# A minibinder against a STAS/SEC14 domain-containing protein

The target was a STAS/SEC14 domain-containing protein from Catalimonadaceae, possibly a single domain of it.

Target sequence: MENTRIDWVQIDDADCLKFTFKDIFTHKEAMIASQEWKSSFQERVNNRFVVIFDAKAMKNYEPLARSVWQKTMTELKGQIESIWLVTDSKIIAAGAKIMSVFTSFNIKTVSAEENIILKKNSMAA

Starting binder: NPSRVLTPAEARQLGELLASTIREVTTVEQIERLLEVARDIYGELPPALRRQIEALKARLRRMRAQ

The predicted pose of the binder on its target:
């Protein structure tokens, strides 16, 4: 994929699947990334994961890409613990809020990855 | 003032996004969530968009009553 990178990362000992978007998220890239997402979760079928959409370098997306992504989120619902969107764009953040109209997800938005707050952090007292 | 928070270009892009979303809504529950999202984004809805959303809500309620 030219404009989309997928990595497993750790935040506070939690395994997170991170998508890094750049420029235009096309329908073709959404189909490829969707299959990679499904494969990654299938390898660990009994686990739930935090998902990170890093959209700091995203300029736009194609409507069909959004449709594929919403369908994929719904299909993988049982393995998604929470979804975090990283962006300082009002338009990108609005798109994620609109996704909540059609999915069961309340996508949490932060301006930087270090602002993601996971439940395990509160146990460090 | 809600218009101070958005540039004219941003307001146009968001209006197009919401108008597109209105065409995809199929339930009263979805329109209620859309209204919450729109208030969070705009503060105060543009009059044309508000009218569009309210007309859709009325139509969906009539369909449920049949």
């Amino acid at each position: 994929m030219e404009n989309t990178r997928i990595d497993w990362v750790q935040i506070d000992d939690a395994d997170c699947l991170k998508f890094t978007f750049k420029d235009i998220f096309t329908h073709k890239e959404a189909m490829i990334a969707s299959q990679e997402w499904k494969s990654s979760f299938q390898e660990r079928v009994n686990n739930r994961f935090v998902v990170i959409f890093d959209a700091k370098a995203m300029k736009n997306y194609e409507p069909l890409a959004r449709s594929v992504w919403q369908k994929t989120m719904t299909e993988l619902k049982g393995q998604i613990e929470s979804i975090w969107l990283v962006t300082d764009s009002k338009i990108i953040a609005a798109g994620a809020k609109i996704m909540s109209v059609f999915t069961s997800f309340n996508i949490k938005t932060v301006s930087a990855e270090e602002n993601i707050i996971l439940k395990k952090n509160s146990m460090a007292a | 003032n809600p218009s101070r928070v958005l540039t004219p270009a941003e307001a146009r892009q968001l209006g197009e996004l919401l108008a597109s979303t209105i065409r995809e809504v199929t339930t009263v529950e979805q329109i209620e969530r859309l209204l919450e999202v729109a208030r969070d984004i705009y503060g105060e809805l543009p009059p044309a968009l508000r009218r569009q959303i309210e007309a859709l809500k009325a139509r969906l309620r009539r369909m449920r009553a049949q």

All structures and binding changes described here were predicted by computation, and none was measured.

## The helical face and its surroundings

The first step combined the binder substitutions E24D and R33F. E24 had formed a salt bridge with target R66 and touched target F102, while R33 had lain against target V101 and hydrogen-bonded to its backbone. With both engineered in, the target was predicted to find the binder a far looser partner. No reliable bound arrangement emerged, and the starting design remained the incumbent, the best so far. Aspartate has less reach and a phenyl ring cannot donate arginine's hydrogen bond, so either change could have been responsible.

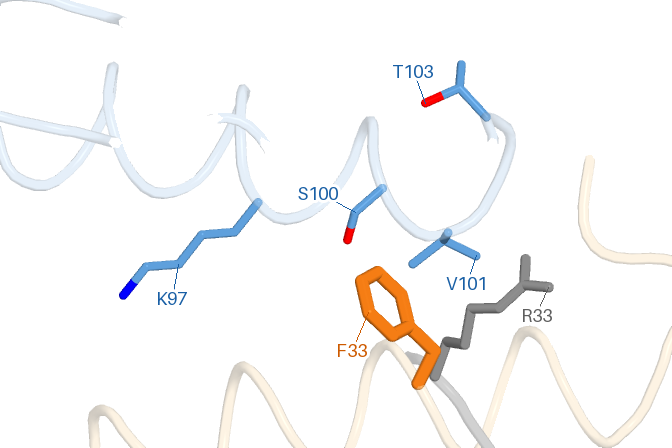
R33F laid onto the earlier pose near target K97, S100, V101 and T103, with the old side chain gray, the new one orange and target residues blue. Here and below, any dashes link polar atoms that lie close in one sampled model; a bond that most other predictions lack is treated as absent in the text.

Next came L14F and Q30Y, replacing a leucine that rested on target I91 and a glutamine that met target V101 and F102. Predicted binding came out far weaker than for the incumbent. The variant could not be placed with confidence, perhaps because one or both rings were too bulky for the helical face.

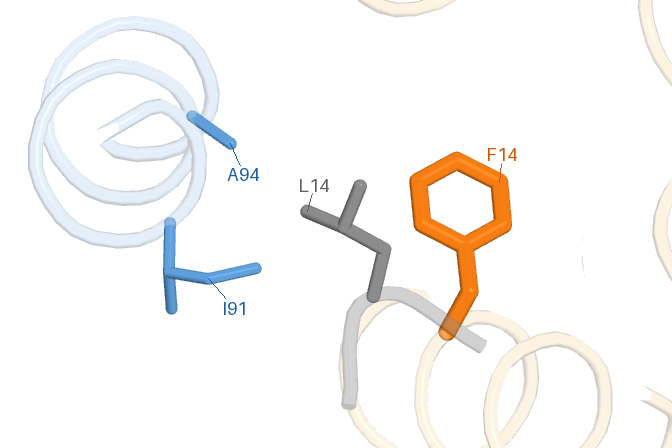
L14F laid onto the earlier pose beside target I91 and A94.

L45F altered a binder loop residue that had no persistent contact with the target. It was annotated as affinity-enhancing in the prediction and was carried forward. F45 also stayed off the target, but binder Q13 gained a hydrogen bond to target N60, and binder L17 reached target R66. The benefit was presumably indirect, since the contacts at position 45 did not explain it.

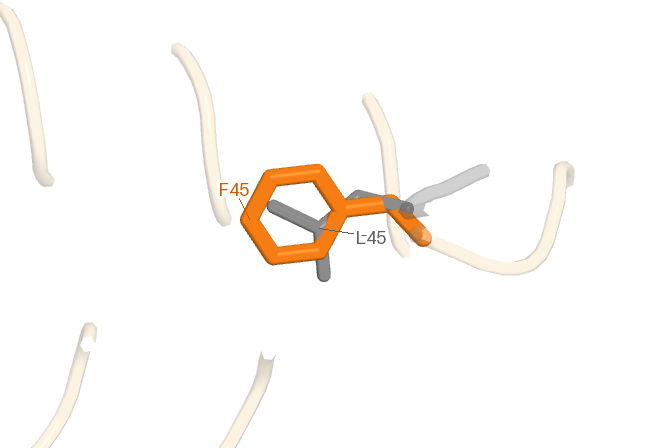
L45F, with no target residue near enough to be drawn.

The following step paired S20Q with L56F. S20 had hydrogen-bonded to target R66, whereas L56, in the binder's third helix, had no regular target partner. The target was expected to find this variant a looser partner, and it was dropped. Neither new residue engaged the target, and the recently gained contacts of binder Q13 and L17 disappeared. Serine's short reach may have suited target R66, although F56 could also have contributed.

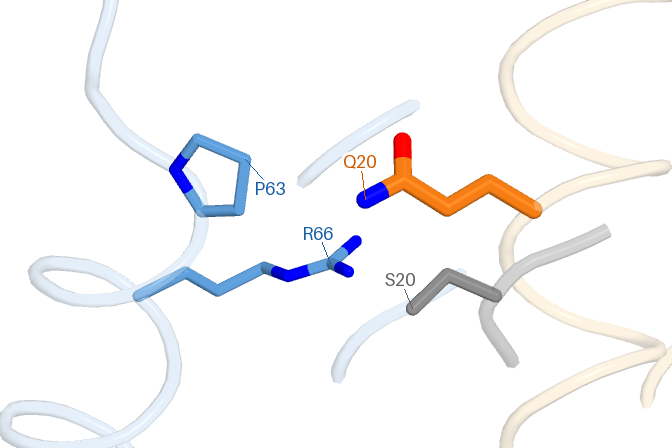
S20Q near target P63 and R66.

Q13Y and E24L replaced the binder's hydrogen-bond partner for target N60 and a residue lying against target F102. With this pair, modelled binding came out weaker than for the incumbent. Y13 hydrogen-bonded to target Y61 and touched both it and target I91, while L24 stayed on F102. Binder L17 gained contact with target G95, but the salt bridge from binder D40 to target K97 was lost. The added packing apparently did not repay the lost polar contacts.

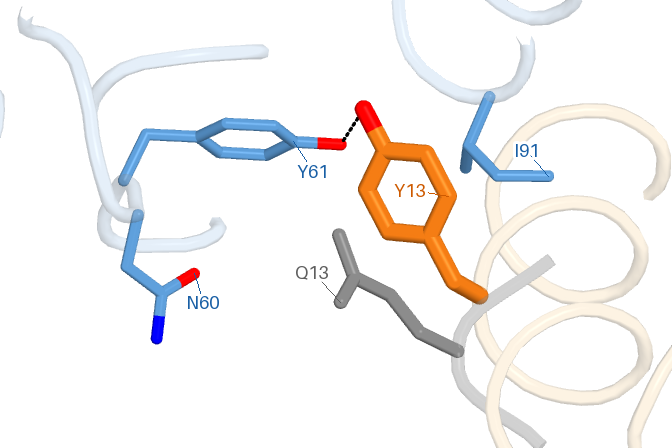
Q13Y among target N60, Y61 and I91.

## The start of the first helix and the target loop at N60

S3N and A11E changed two binder residues that had no lasting contact with the target. Their joint predicted annotation was affinity-enhancing, and both entered the incumbent. N3 now touched target K90, while E11 stayed free. Binder R33 traded a hydrogen bond to the backbone of target S100 for packing against that residue, and binder Q13 and L17 let go of target N60 and R66, respectively. This mixed exchange gave no clear explanation for the gain.

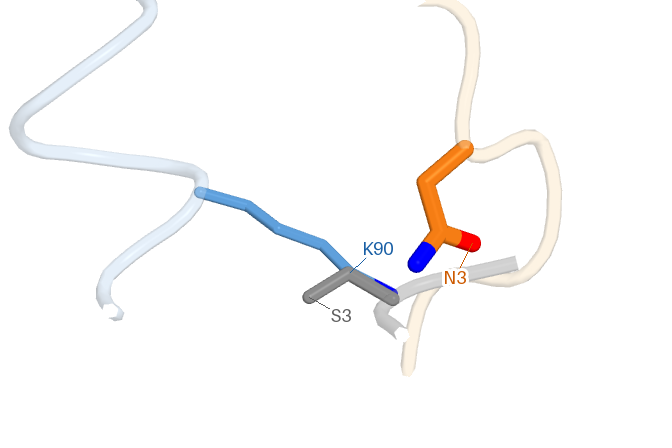
S3N beside target K90, with the old binder laid onto the new pose.

E10P replaced a glutamate at the start of the first helix that had leaned on target I91. With proline there, the target was predicted to find the binder a tighter partner, and the substitution was kept. The pose shifted, bringing P10 against target N60. Binder P8 hydrogen-bonded to N60 through its backbone and met target P63, and binder Q13 regained its bond to N60, although binder R33 stopped packing against target S100. Proline is well tolerated in a helix's first turn, and its rigidity probably shaped this segment to fit the target loop.

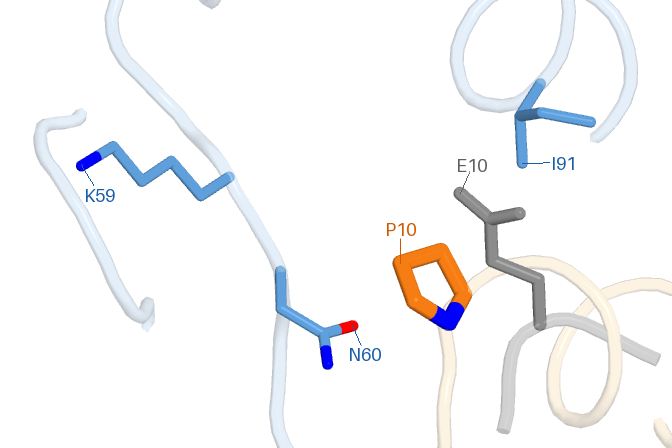
E10P near target K59, N60 and I91, with the old binder laid onto the new pose.

A9G and P10D followed, at positions where alanine had grazed target N60 and proline had pressed against it. Computed binding came out far weaker than for the incumbent. G9 made no stable contact, D10 lay on target I91, and binder P8 lost its hold on target N60 and P63. New packing by binder L6, L14 and L17 did not compensate. Both substitutions added backbone freedom, which plausibly undid the fit to the loop.

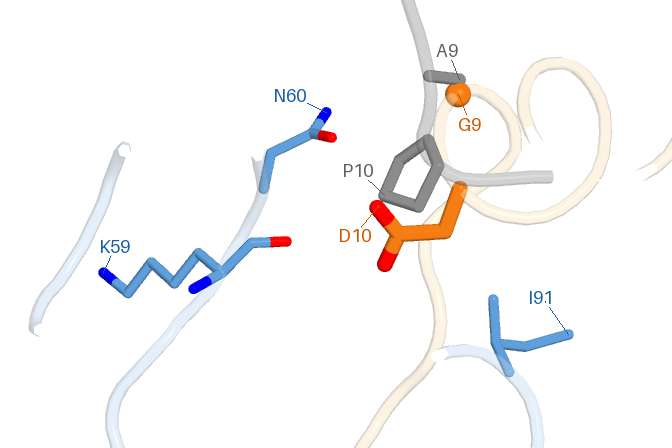
P10D and A9G near target K59, N60 and I91.

Q13Y was then combined with Q30Y. Q13 had hydrogen-bonded to target N60 and the backbone of target Y61 while nestling against Y61 and P63, and Q30 had touched target V101. The prediction marked the pair as strongly affinity-reducing. In a shifted pose, Y13 bonded to target Y61 and reached target I91, Y30 covered target V101 and F102, and binder P8 and P10 left the loop. Tyrosine may have been too large for the niche of Q13, though neither substitution was tested alone.

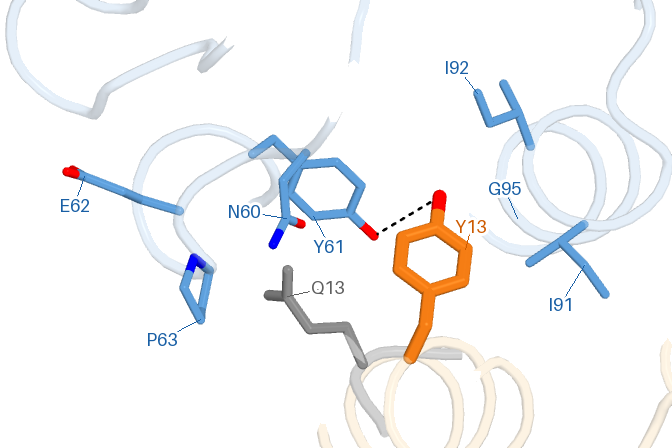
Q13Y with target N60, Y61, P63 and I91 among its neighbours.

E11D shortened a binder side chain that only brushed target I91. The target was predicted to find the result a much looser partner. D11 lost that contact, and binder P8 and P10 again came off the target loop, although binder E24 formed a salt bridge with target R66. Since the charge was unchanged, side-chain length or its influence on the helix start probably mattered.

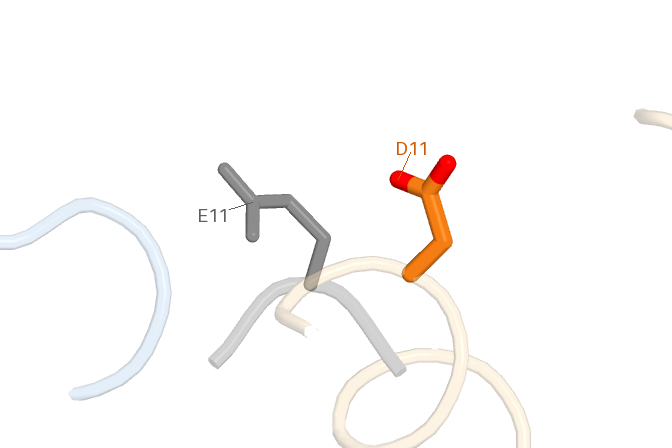
E11D, with the old binder laid onto the new pose and no target residue close enough to be drawn.

## Around target I98, V101 and F102

E24A and R33L removed charged binder residues that had rested on target F102 and V101, respectively. With both, predicted binding came out far weaker than for the incumbent. The replacements kept those partners, but binder L17 parted from target R66, and binder I41 from target I98. Nonpolar contact alone seemed insufficient here, and the reach or charge of at least one original residue probably counted.

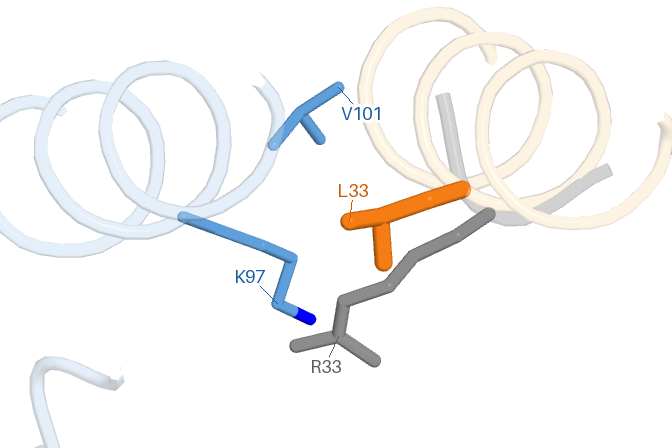
R33L near target K97 and V101, with the old binder laid onto the new pose.

T21Y replaced a binder threonine seated against target I98 and F102. Its computed annotation was strongly affinity-reducing. No dependable pose was found, which suggested that the space between these hydrophobic residues could not accommodate a large ring.

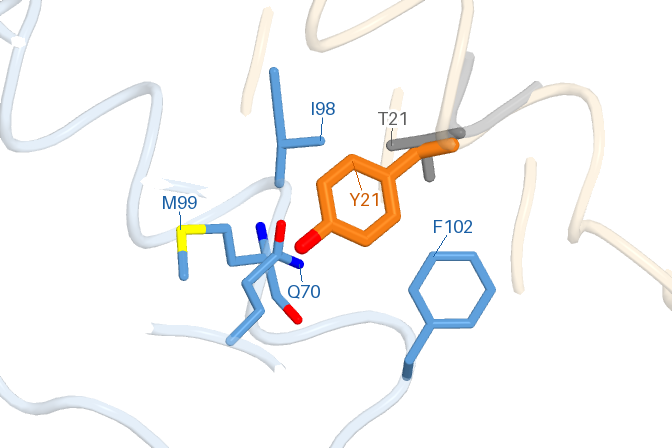
T21Y laid onto the earlier pose among target Q70, I98, M99 and F102.

I41V and Y42E changed the loop after the binder's second helix, where I41 had contacted target A94 and I98 and Y42 had no consistent target partner. With these built in, the target was expected to find the binder a tighter partner, and both were retained. V41 only skimmed target I91 and A94, and E42 stayed clear. Farther away, binder R33 gained hydrogen bonds to target N106 and the backbones of target V101 and T103. The altered loop may have let the second helix settle more favorably, but the credit could not be divided.

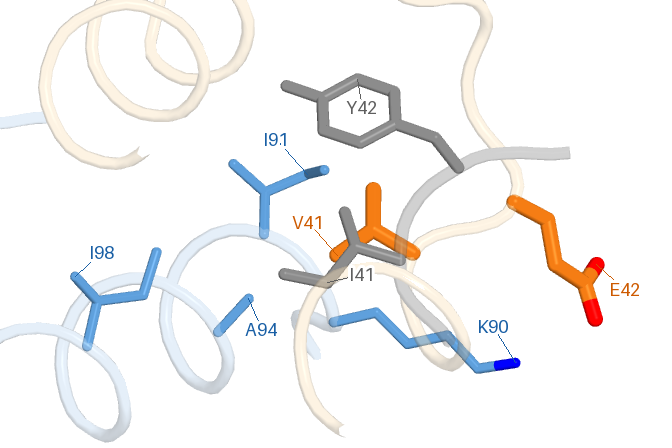
I41V and Y42E near target K90, I91, A94 and I98.

## Along the first helix

P10E restored the original glutamate in place of the proline touching target N60, and was accompanied by K57M at a third-helix position with no steady hold on the target. Modelled binding came out far weaker than for the incumbent. The pose moved: binder E10 and L6 met target I91, binder E11 left it, and binder P8 lost target N60 and P63. M57 remained unengaged, making the loss of proline the likelier cause.

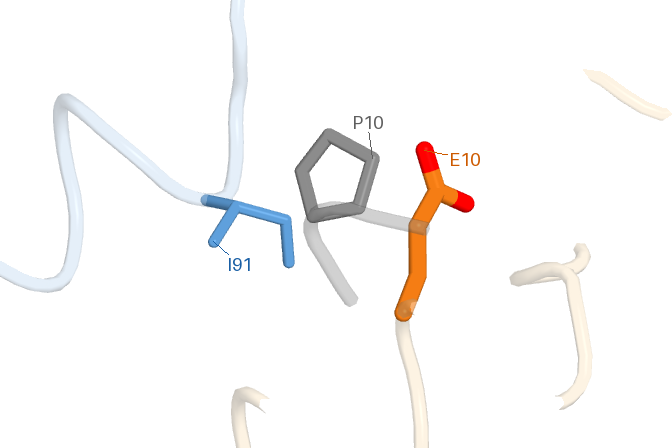
P10E beside target I91, with the old binder laid onto the new pose.

E11V replaced a glutamate that by now lay against target I91. It was annotated as about affinity-neutral in the prediction, so the incumbent kept E11. V11 preserved the contact, while binder V41 gained packing with target K90 and A94, and binder E44 with target I91. The charge therefore seemed dispensable. Valine and glutamate may both have offered I91 a nonpolar surface that aspartate could not.

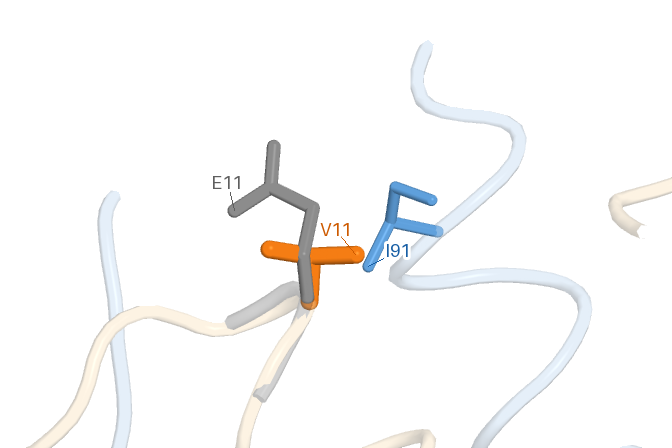
E11V beside target I91.

A9L enlarged a binder loop residue in glancing contact with target N60. The target was predicted to find this an essentially unchanged partner, and alanine stayed. Leucine touched N60 just as lightly, so its extra bulk presumably found little to bury itself against.

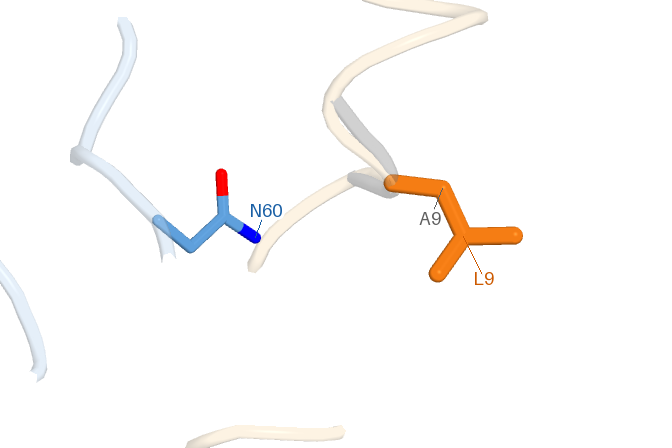
A9L beside target N60.

T21M put a flexible side chain where threonine met target I98 and F102. Computed binding came out far weaker than for the incumbent. M21 kept both partners and added target V101, and binder D40 paired with target K97. However, binder R33 lost its hydrogen bonds to target S100 and the backbone of target T103. As with tyrosine, size was the likely problem, here perhaps wedging the surfaces apart enough to disturb the arginine.

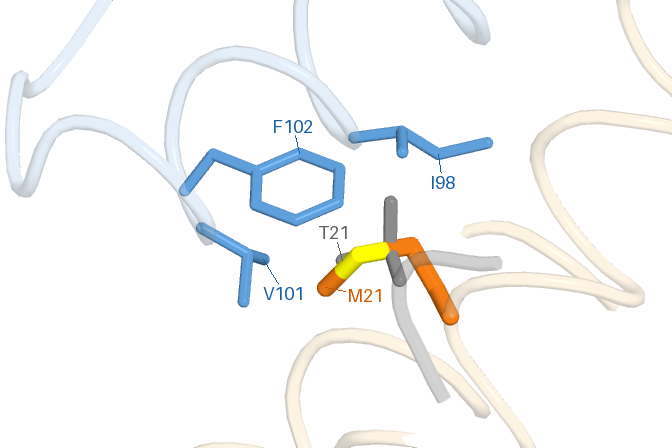
T21M among target I98, V101 and F102.

P8N and Q13E altered two binder residues facing the target loop. Each had hydrogen-bonded to target N60 and touched target P63, and Q13 had also engaged target Y61. The predicted annotation was affinity-reducing. N8 had no stable contact, while E13 stayed against Y61 and P63 but exchanged its hydrogen bonds for a salt bridge with target R66. Glutamate lacks glutamine's donor group and asparagine lacks proline's rigid ring, so either could have loosened the fit.

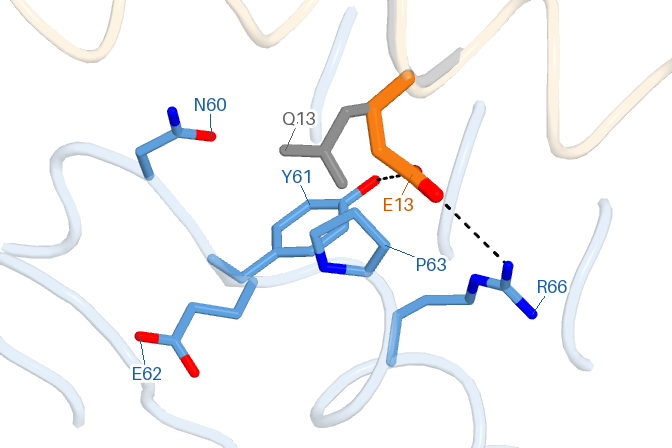
Q13E near target N60, Y61, E62, P63 and R66.

P10V exchanged the proline on target N60 for another small nonpolar residue. The target was expected to find this binder a looser partner, and proline was kept. V10 touched target N60 and I91, yet binder P8 lost its contacts with the target loop. This isolated change supported the inference that proline acted through backbone shape.

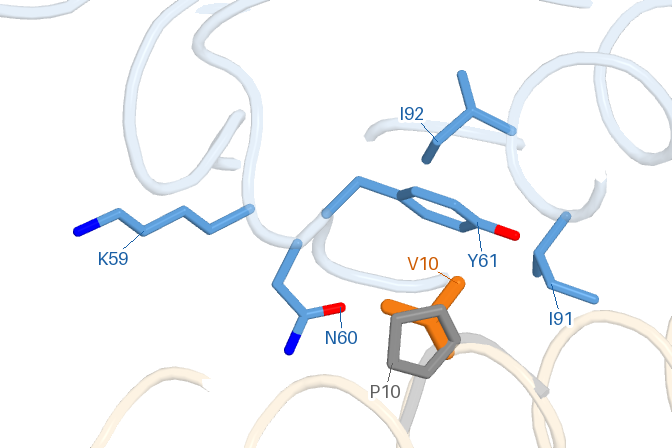
P10V near target K59, N60, Y61, I91 and I92.

## The interface as a whole

The best design carried S3N, E10P, A11E, I41V, Y42E and L45F. It was predicted to bind far better than the starting design, with a confidently modelled interface.

Final binder: NPNRVLTPAPERQLGELLASTIREVTTVEQIERLLEVARDVEGEFPPALRRQIEALKARLRRMRAQ

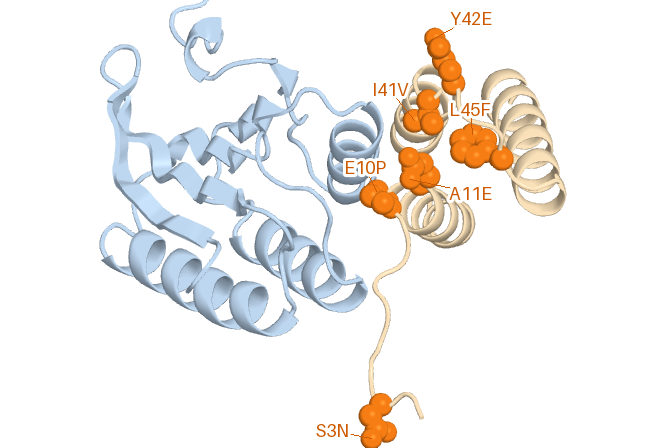
The whole final complex, with the target pale blue, the binder pale orange and side chains that differ from the start as orange spheres.

The predictions favored a largely aliphatic binder face, formed by L14, L17, L18, T21, V25, L34 and V37, over the target's hydrophobic stretch from I91 to F102. Binder position 21 needed to stay small, as both larger residues tried there fared far worse.

On one flank, the predictions favored binder P10, P8 and Q13, which supplied a rigid backbone and hydrogen bonds to the target segment from N60 to P63. Binder position 11 accepted glutamate or valine but not aspartate, and position 9 tolerated leucine. On the other flank, they favored the long hydrogen-bond donor R33, reaching target S100, V101, T103, F105 and N106. Binder E24 and Q30 were best left in place, although they, like P8, Q13, L14 and R33, were only ever changed alongside another residue.

Gains also came from binder loop positions with little direct contact. The changes to avoid, by these predictions, were added bulk in the central face and any new packing or salt bridge obtained at the expense of the hydrogen bonds on either flank.